Side-chain swaps in a minibinder against a lipocalin-domain protein

Our target is a lipocalin/cytosolic fatty-acid binding domain-containing protein.

Target sequence: MKTIFAIALFFISSINTAPNKPVEKVDLKRFAGTWYSLYSIPTMFDKGSRETTTTYTYNTDKGYYDVVTTCKKEDGSDKSVKSKLFQVEGTNNAEMKAQFLWPFKVDYWVIALADDYSYVVVGHPDHKFLFIMSRKPGISKQTYDELVAKCRAMGYPVEKLTSQKHGGL

Starting binder sequence: MTPAEIRSRMVTLLVEIQSLRGDPNTNRVFIAGMLLFFLEDPEDFDRDFVDEIARARKEGAPEDVEKLEAVRALAAQLQ

In silico complex, binder last:
Amino acid sequence: MKTIFAIALFFISSINTAPNKPVEKVDLKRFAGTWYSLYSIPTMFDKGSRETTTTYTYNTDKGYYDVVTTCKKEDGSDKSVKSKLFQVEGTNNAEMKAQFLWPFKVDYWVIALADDYSYVVVGHPDHKFLFIMSRKPGISKQTYDELVAKCRAMGYPVEKLTSQKHGGL
Amino acid sequence: MTPAEIRSRMVTLLVEIQSLRGDPNTNRVFIAGMLLFFLEDPEDFDRDFVDEIARARKEGAPEDVEKLEAVRALAAQLQ
């Protein structure tokens, strides 16, 4: 009887959890450019946004990304926010620090990344936010379901995910 | 000072160093929200401020250093 309980606890733990950690490496040139924000767990920074895109431009002189986040408000007008994204030394660029307003920095972890850089998931060490982004204004249902399952296993409250429309979609 | 008065003073100092990027009331509300968010982890908050103070010293911005040190001291009173 006690052996059965030990086996069950092992399987439950293996099925329902994964470590919340960044990917092993991010190539800064391949990560650069524009991403569509498709799904997110909202924060005070992105509430009510739609058609959100984020463009990362690496500044070789300064050694960080210049970042522009553009969205549409409910009235159809554009809003744009500039920020900086610093890479954390020794993490192969997979841990970063986002700065929307000096001096505040927030941990910005790349926790999933397609081999072809077609999609990325950005999270936080304490699960404070989650962003699913893509090079295209959509991802397949299969890819979405796989990413949600991965994020849930990592401890993210995926039931709070909201979607964003792009191009009137 | 009450915790609310301490936070209000911190917000005022942080607004001053931003050089007013827009409507002061909008900037003040945004900074207040960010401050509440980051004070949930006061050790990380302080570490990031120490790093930014070092950068401000290197860039020759003594007024920014003074204001950031004052914010750190106020944050310590909240803990």
């Amino acid at each position: 009887m006690k052996t059965i309980f030990a086996i069950a606890l092992f399987f439950i733990s293996s099925i329902n959890t994964a470590p919340n950690k960044p990917v092993e490496k991010v190539d800064l040139k391949r990560f650069a450019g524009t991403w569509y924000s498709l799904y997110s767990i909202p924060t005070m920074f992105d509430k009510g946004s739609r058609e959100t895109t984020t463009t990362y431009t690496y500044n070789t002189d300064k050694g960080y990304y210049d970042v522009v986040t553009t969205c549409k408000k409910e009235d159809g007008s554009d809003k744009s926010v500039k920020s900086k994204l610093f890479q954390v030394e020794g993490t192969n660029n997979a841990e970063m620090k986002a700065q929307f307003l000096w001096p505040f920095k927030v941990d910005y972890w790349v926790i999933a990344l397609a081999d072809d850089y077609s999609y990325v998931v950005v999270g936080h060490p304490d699960h404070k936010f989650l962003f699913i982004m893509s090079r295209k204004p959509g991802i397949s249902k299969q890819t979405y379901d796989e990413l949600v399952a991965k994020c849930r296993a990592m401890g993210y409250p995926v039931e709070k995910l909201t979607s964003q429309k792009h191009g009137g979609l | 000072m009450t915790p609310a008065e301490i936070r209000s003073r911190m917000v005022t100092l942080l607004v001053e160093i931003q050089s007013l990027r827009g409507d002061p009331n909008t900037n003040r509300v945004f900074i207040a929200g960010m401050l509440l968010f980051f004070l949930e982890d006061p050790e990380d908050f302080d570490r990031d401020f120490v790093d930014e103070i070092a950068r401000a010293r290197k860039e020759g911005a003594p007024e920014d250093v003074e204001k950031l040190e004052a914010v750190r001291a106020l944050a310590a009173q909240l803990q």

None of these binders has been made or assayed, so every structure and outcome here is a computed prediction.

Trial 1. With the starting binder as our baseline, we begin with the swap F37V in helix 2, where Phe37 rests against the target's Phe45 and Lys128. Predicted binding is essentially unchanged, and the baseline stays. Valine makes no lasting contact with the target, which suggests that the ring contributes little in this setting.

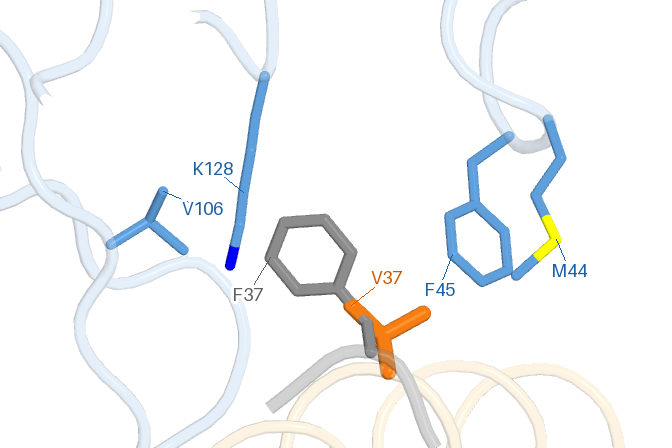
F37V, with the old side chain in gray, the new one in orange, and target residues Met44, Phe45, Val106 and Lys128 in blue. Each close-up shows one of several predicted models, with close polar atoms joined by dashes; only those that persist from model to model count as bonds in the text.

Trial 2. E52M replaces a helix 3 glutamate that lies against the target's Trp102 and Pro103, hydrogen-bonds to that tryptophan and forms a salt bridge with target Lys105. The variant ties with the baseline in silico and is set aside. Methionine keeps only the Pro103 contact. Meanwhile, binder Phe30 reaches target Val81 and Phe100, and binder Met34 also meets Phe100, so added packing may offset the lost polar bonds.

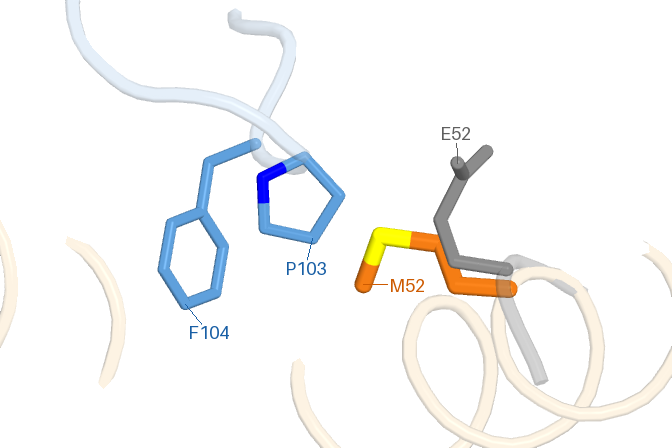
E52M beside target Pro103 and Phe104, with the old binder overlaid on the new pose.

Trial 3. In helix 2, M34W alters a methionine nestled among the target's Phe45, Leu101 and Phe104. Expected affinity stays about level, so Met34 remains. Tryptophan keeps the first two partners and trades Phe104 for Phe100. The extra bulk seems to redistribute the hydrophobic contact without improving it.

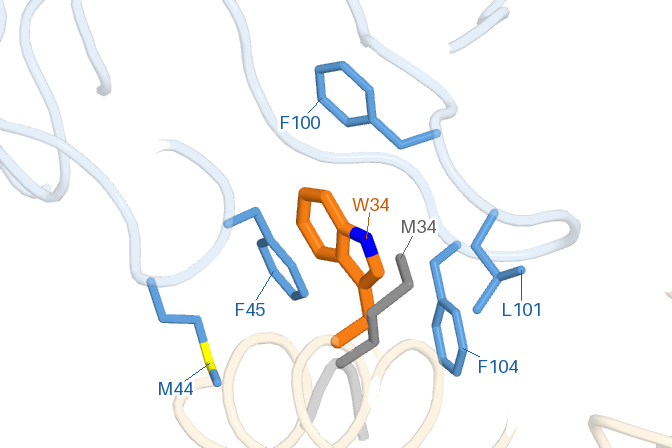
M34W among target Met44, Phe45, Phe100, Leu101 and Phe104.

Trial 4. N27D puts a negative charge on a binder loop residue that has no steady contact with the target. This swap is predicted to strengthen binding, and it enters the baseline. Asp27 has no steady partner either, but look at its neighbors: Pro24 now leans on target Lys82, and Asn25 hydrogen-bonds to the target backbone at Lys82 and Phe100. The effect is probably indirect, with aspartate favoring a loop shape that presents those residues.

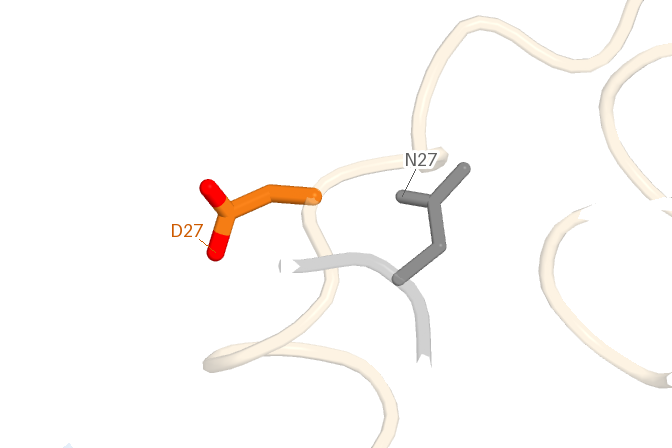
N27D, with no target residue near enough to be drawn.

Trial 5. F30V shrinks a helix 2 side chain that, in the current baseline, touches the target's Phe45, Val81 and Phe100. The result is a poorer predicted binder, and Phe30 stays. Valine reaches only target Phe45. Although hydrophobic, it appears too short to span the patch that the ring covers.

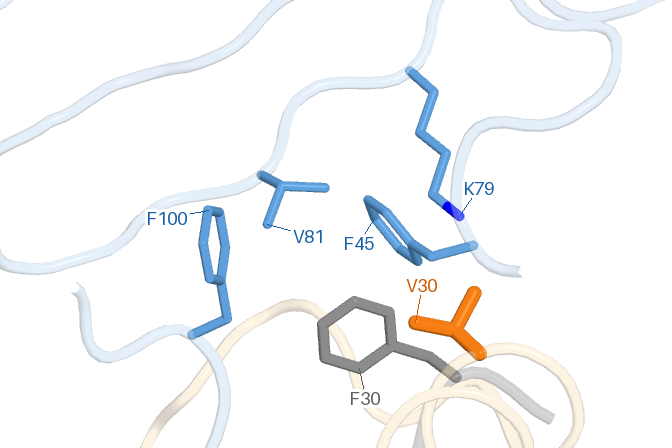
F30V near target Phe45, Lys79, Val81 and Phe100.

Trial 6. G33K adds a long side chain to helix 2, where glycine only grazes the target's Met44 and Phe45. It outperforms the baseline in silico and is carried forward with N27D. Lysine settles against both target residues, plausibly using the hydrocarbon stretch below its charged tip. Replacing a flexible glycine may also steady the helix.

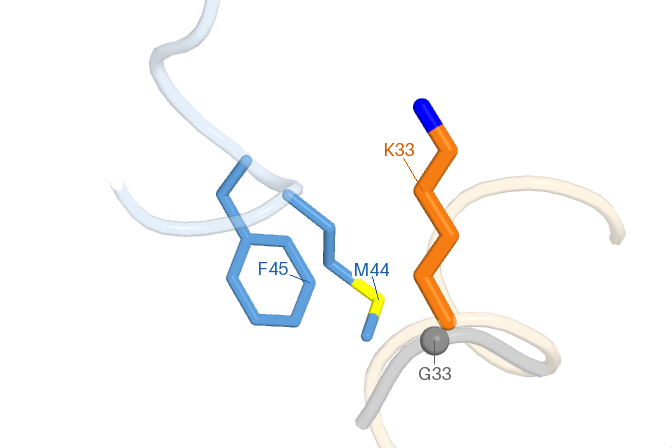
G33K next to target Met44 and Phe45.

Trial 7. We move to helix 1 for Q18V, where glutamine lies along the target's Leu101. The swap is expected to reduce affinity sharply and is dropped. The variant cannot be placed on the target with confidence, so we have no reliable contacts to explain the loss. Valine's shorter reach and inability to make side-chain hydrogen bonds are possible causes.

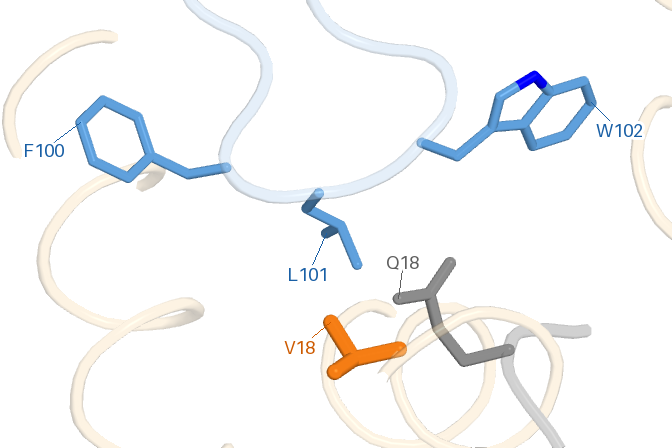
Q18V with target Phe100, Leu101 and Trp102.

Trial 8. M34F returns to the binder's Met34, which now sits against target Phe45 and Phe100. This variant underperforms in silico, so we keep methionine. The ring has the same partners, but binder Phe30 loses target Phe45, and binder Asp48 loses both its contact with target Phe104 and its hydrogen bond to the Lys105 backbone. Neither aromatic residue tried here helps, perhaps because a flexible chain accommodates its neighbors more easily.

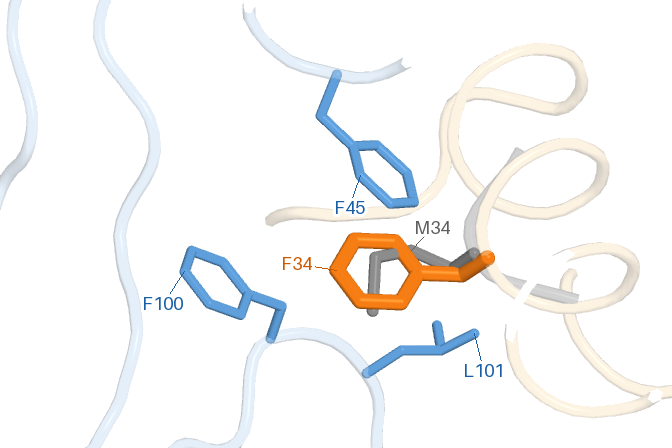
M34F alongside target Phe45, Phe100 and Leu101.

Trial 9. D41N neutralizes a binder loop aspartate that sits near the target's similarly charged Asp126 while forming a salt bridge with its Lys128. The swap is predicted to weaken binding, and Asp41 is retained. Asparagine merely brushes Lys128. The salt bridge seems to be worth more than relief from the nearby repulsion.

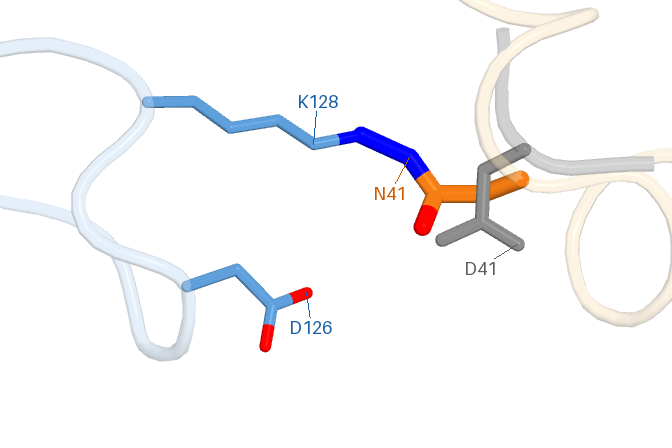
D41N near target Asp126 and Lys128.

Trial 10. In helix 4, D64A trims an aspartate that abuts the target's Trp102. We get a poorer predicted binder and leave the baseline alone. Alanine still touches Trp102, so the local contact does not explain the result. Shifts elsewhere may contribute, including the loss of binder Asp48's hydrogen bond to the backbone of target Lys105.

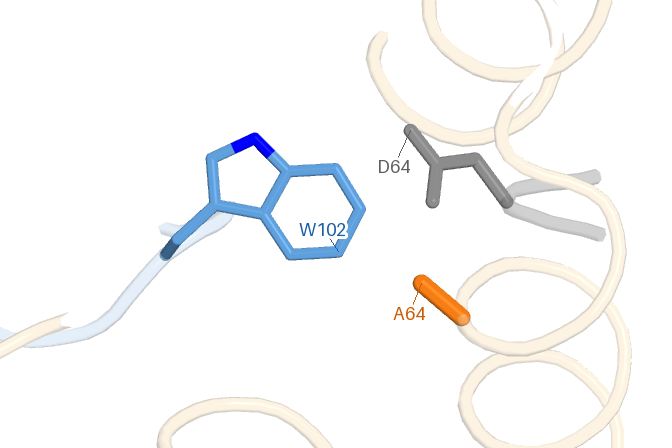
D64A beside target Trp102.

Trial 11. Also in helix 4, L68Y replaces a leucine that presses on the target's Trp102 and Pro103. It underperforms by a wide margin in silico and is discarded. Tyrosine holds Trp102 but loses Pro103, and binder Asp64 comes away from Trp102. The longer, rigid ring probably fits poorly in a space that suits leucine.

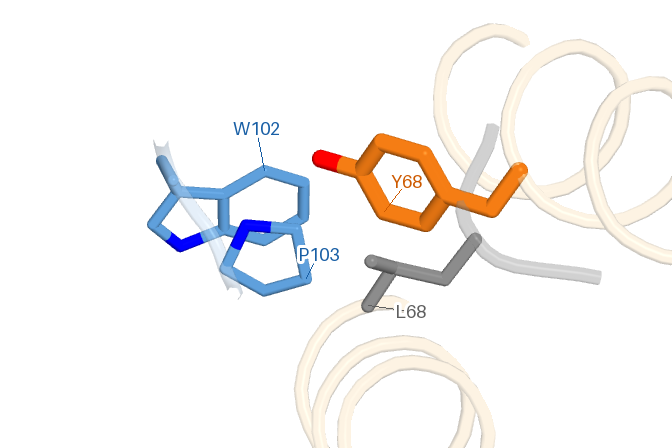
L68Y with target Trp102 and Pro103.

Trial 12. K33L exchanges the binder lysine lying on target Met44 and Phe45 for a purely hydrophobic residue. This is expected to reduce affinity, so Lys33 stays. Leucine touches the same pair, leaving no clear explanation in the contacts. Lysine may be better suited because it combines a long nonpolar stem with a tip that can meet water or backbone oxygens.

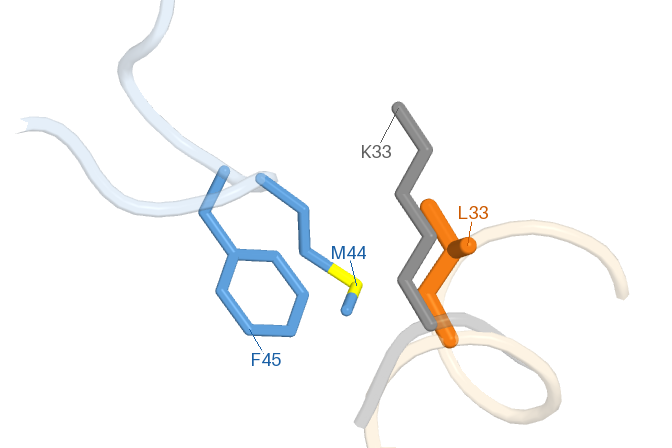
K33L beside target Met44 and Phe45.

Trial 13. I31W enlarges a helix 2 residue whose target partner is Leu101. The variant is a far poorer predicted binder and goes no further. Tryptophan touches both Leu101 and Phe104, but the binder's Pro24 and Asn25 let go of target Lys82, and its Gln18 leaves Leu101. The bulky ring appears to gain a local contact by disturbing the surrounding interface.

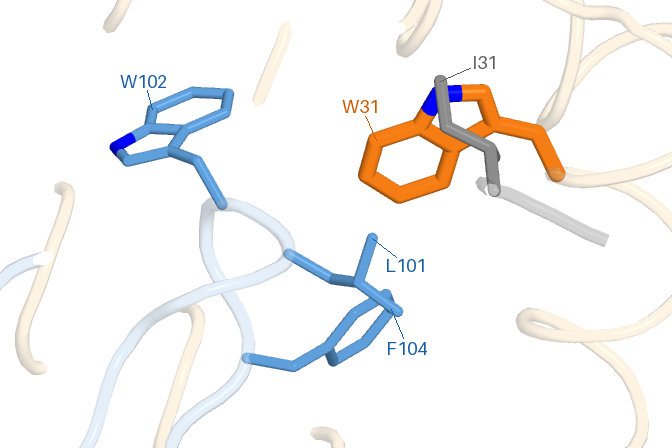
I31W among target Leu101, Trp102 and Phe104.

Trial 14. N25W changes the binder loop asparagine that hydrogen-bonds to the target backbone at Lys82 and Phe100. The swap is predicted to weaken binding greatly, and we keep Asn25. Tryptophan only skims target Val81 and Leu101, the hydrogen bonds disappear, and binder Pro24 parts from Lys82. A large hydrophobic surface seems a poor substitute for a well-placed amide.

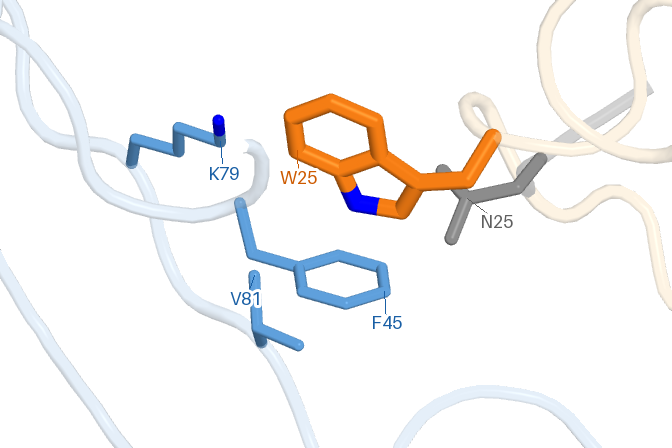
N25W with target Phe45, Lys79 and Val81, the old binder superimposed on the new pose.

Trial 15. N25M puts a slimmer, flexible chain in place of that same backbone-bonding asparagine. It underperforms the baseline in silico and is not adopted. Methionine makes only glancing contact with target Leu101, and binder Pro24 again loses target Lys82. Both swaps point to the value of the hydrogen bonds, with tryptophan's bulk perhaps explaining its heavier penalty.

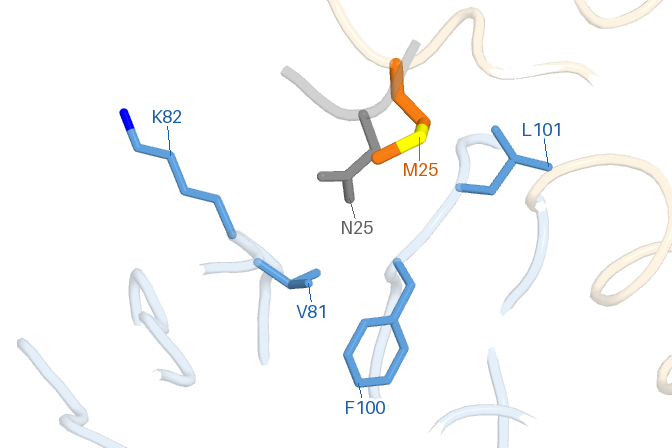
N25M near target Val81, Lys82, Phe100 and Leu101.

Trial 16. F49Y adds a hydroxyl to a helix 3 ring that contacts the target's Pro103 and Phe104. The addition is expected to reduce affinity, so Phe49 remains. Tyrosine keeps Phe104 but gives up Pro103. A polar group may be awkward in this nonpolar spot, nudging the ring out of position.

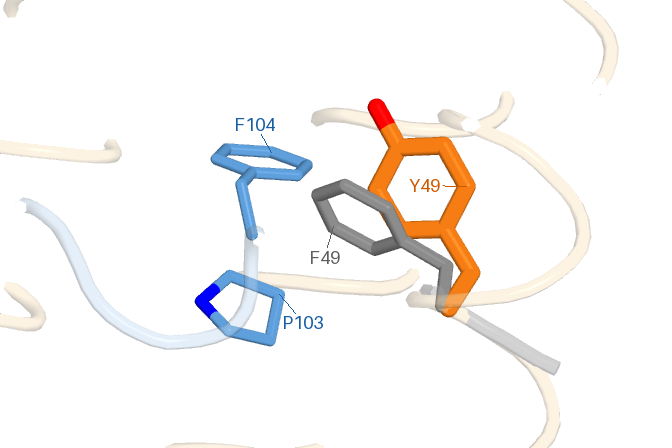
F49Y next to target Pro103 and Phe104.

Trial 17. F38L substitutes a smaller residue for the helix 2 phenylalanine lying across the target's Phe104, Lys105 and Val106. The swap is expected to enhance affinity, and it joins the baseline. Leucine itself touches only Phe104, but binder Phe37 now meets target Lys128 and Phe129, and binder Glu40 forms a salt bridge with Lys128. Less bulk here may let the end of the helix settle against that target loop.

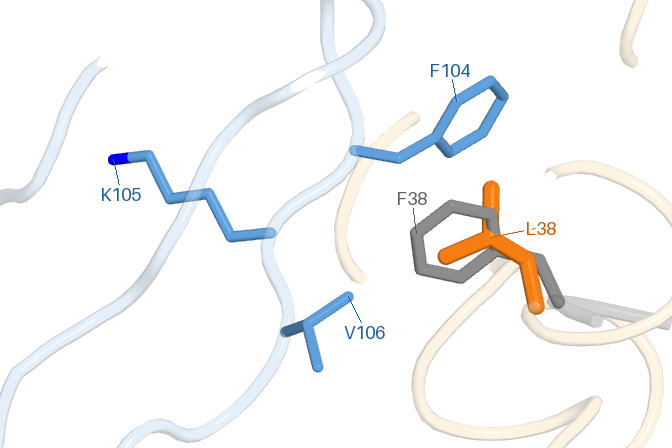
F38L alongside target Phe104, Lys105 and Val106.

Trial 18. F30E places a charge where the binder's ring covers target Phe45, Val81 and Phe100. This is predicted to weaken binding, and the baseline stands. Glutamate forms a salt bridge with target Lys79 but abandons the hydrophobic patch. As with valine, the likely cost is the loss of broad nonpolar contact, which the new charge pair does not repay.

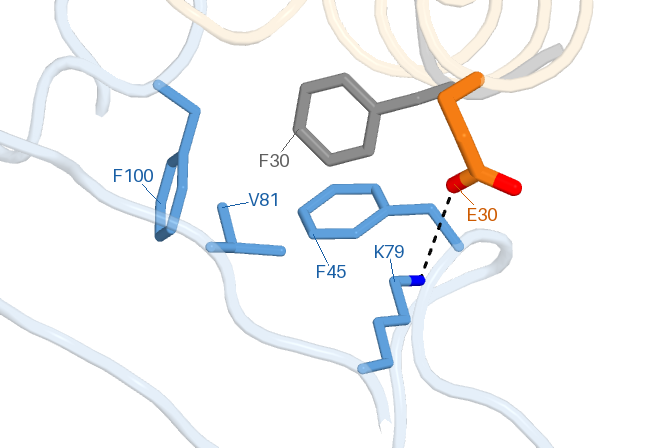
F30E with target Phe45, Lys79, Val81 and Phe100.

The best design overall is N27D+G33K+F38L, a far better predicted binder than the starting sequence, with a confidently modelled interface.

Its sequence: MTPAEIRSRMVTLLVEIQSLRGDPNTDRVFIAKMLLFLLEDPEDFDRDFVDEIARARKEGAPEDVEKLEAVRALAAQLQ

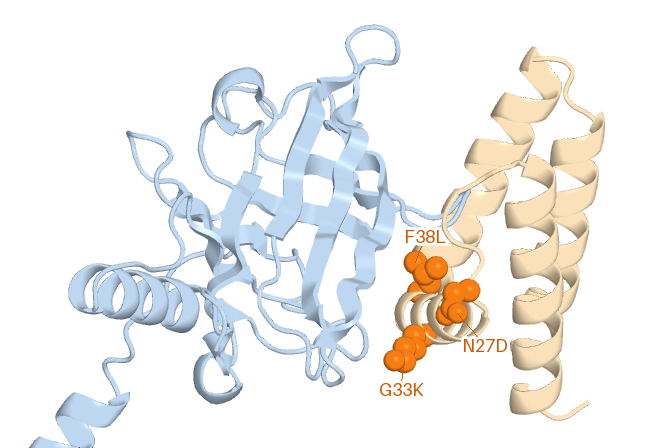
The whole N27D+G33K+F38L complex, with the target in pale blue, the binder in pale orange and the side chains that differ from the start as orange spheres.

So what does this target want? The predictions favor closely fitted side chains around its hydrophobic loop from Phe100 to Phe104. On the binder, that means medium-sized nonpolar residues at Ile31, Met34, Leu38 and Leu68, and a ring without a hydroxyl at Phe49. Polar Gln18 and Asp64 also border this loop and are preferred to the smaller nonpolar residues tried, though the reasons are less clear. Around the target's Met44 and Phe45, the favored binder residues are an aromatic Phe30, which also reaches target Val81 and Phe100, and a long Lys33 with its charged tip.

The predictions also favor particular polar anchors. Binder Asn25 bonds to the target backbone, apparently helped by Asp27, and acidic residues at binder positions 40 and 41 can each pair with target Lys128, depending on the design. Binder positions 37 and 52 each tolerate a swap in the starting design, although Phe37 is more engaged once Leu38 is present.

What the predictions disfavor is aromatic bulk at binder positions 25, 31 and 68, valine at 18, a small or acidic residue at 30, and removal of the charge at 41. Throughout, they favor side chains that let their neighbors sit well, even when a larger one would touch more of the target itself.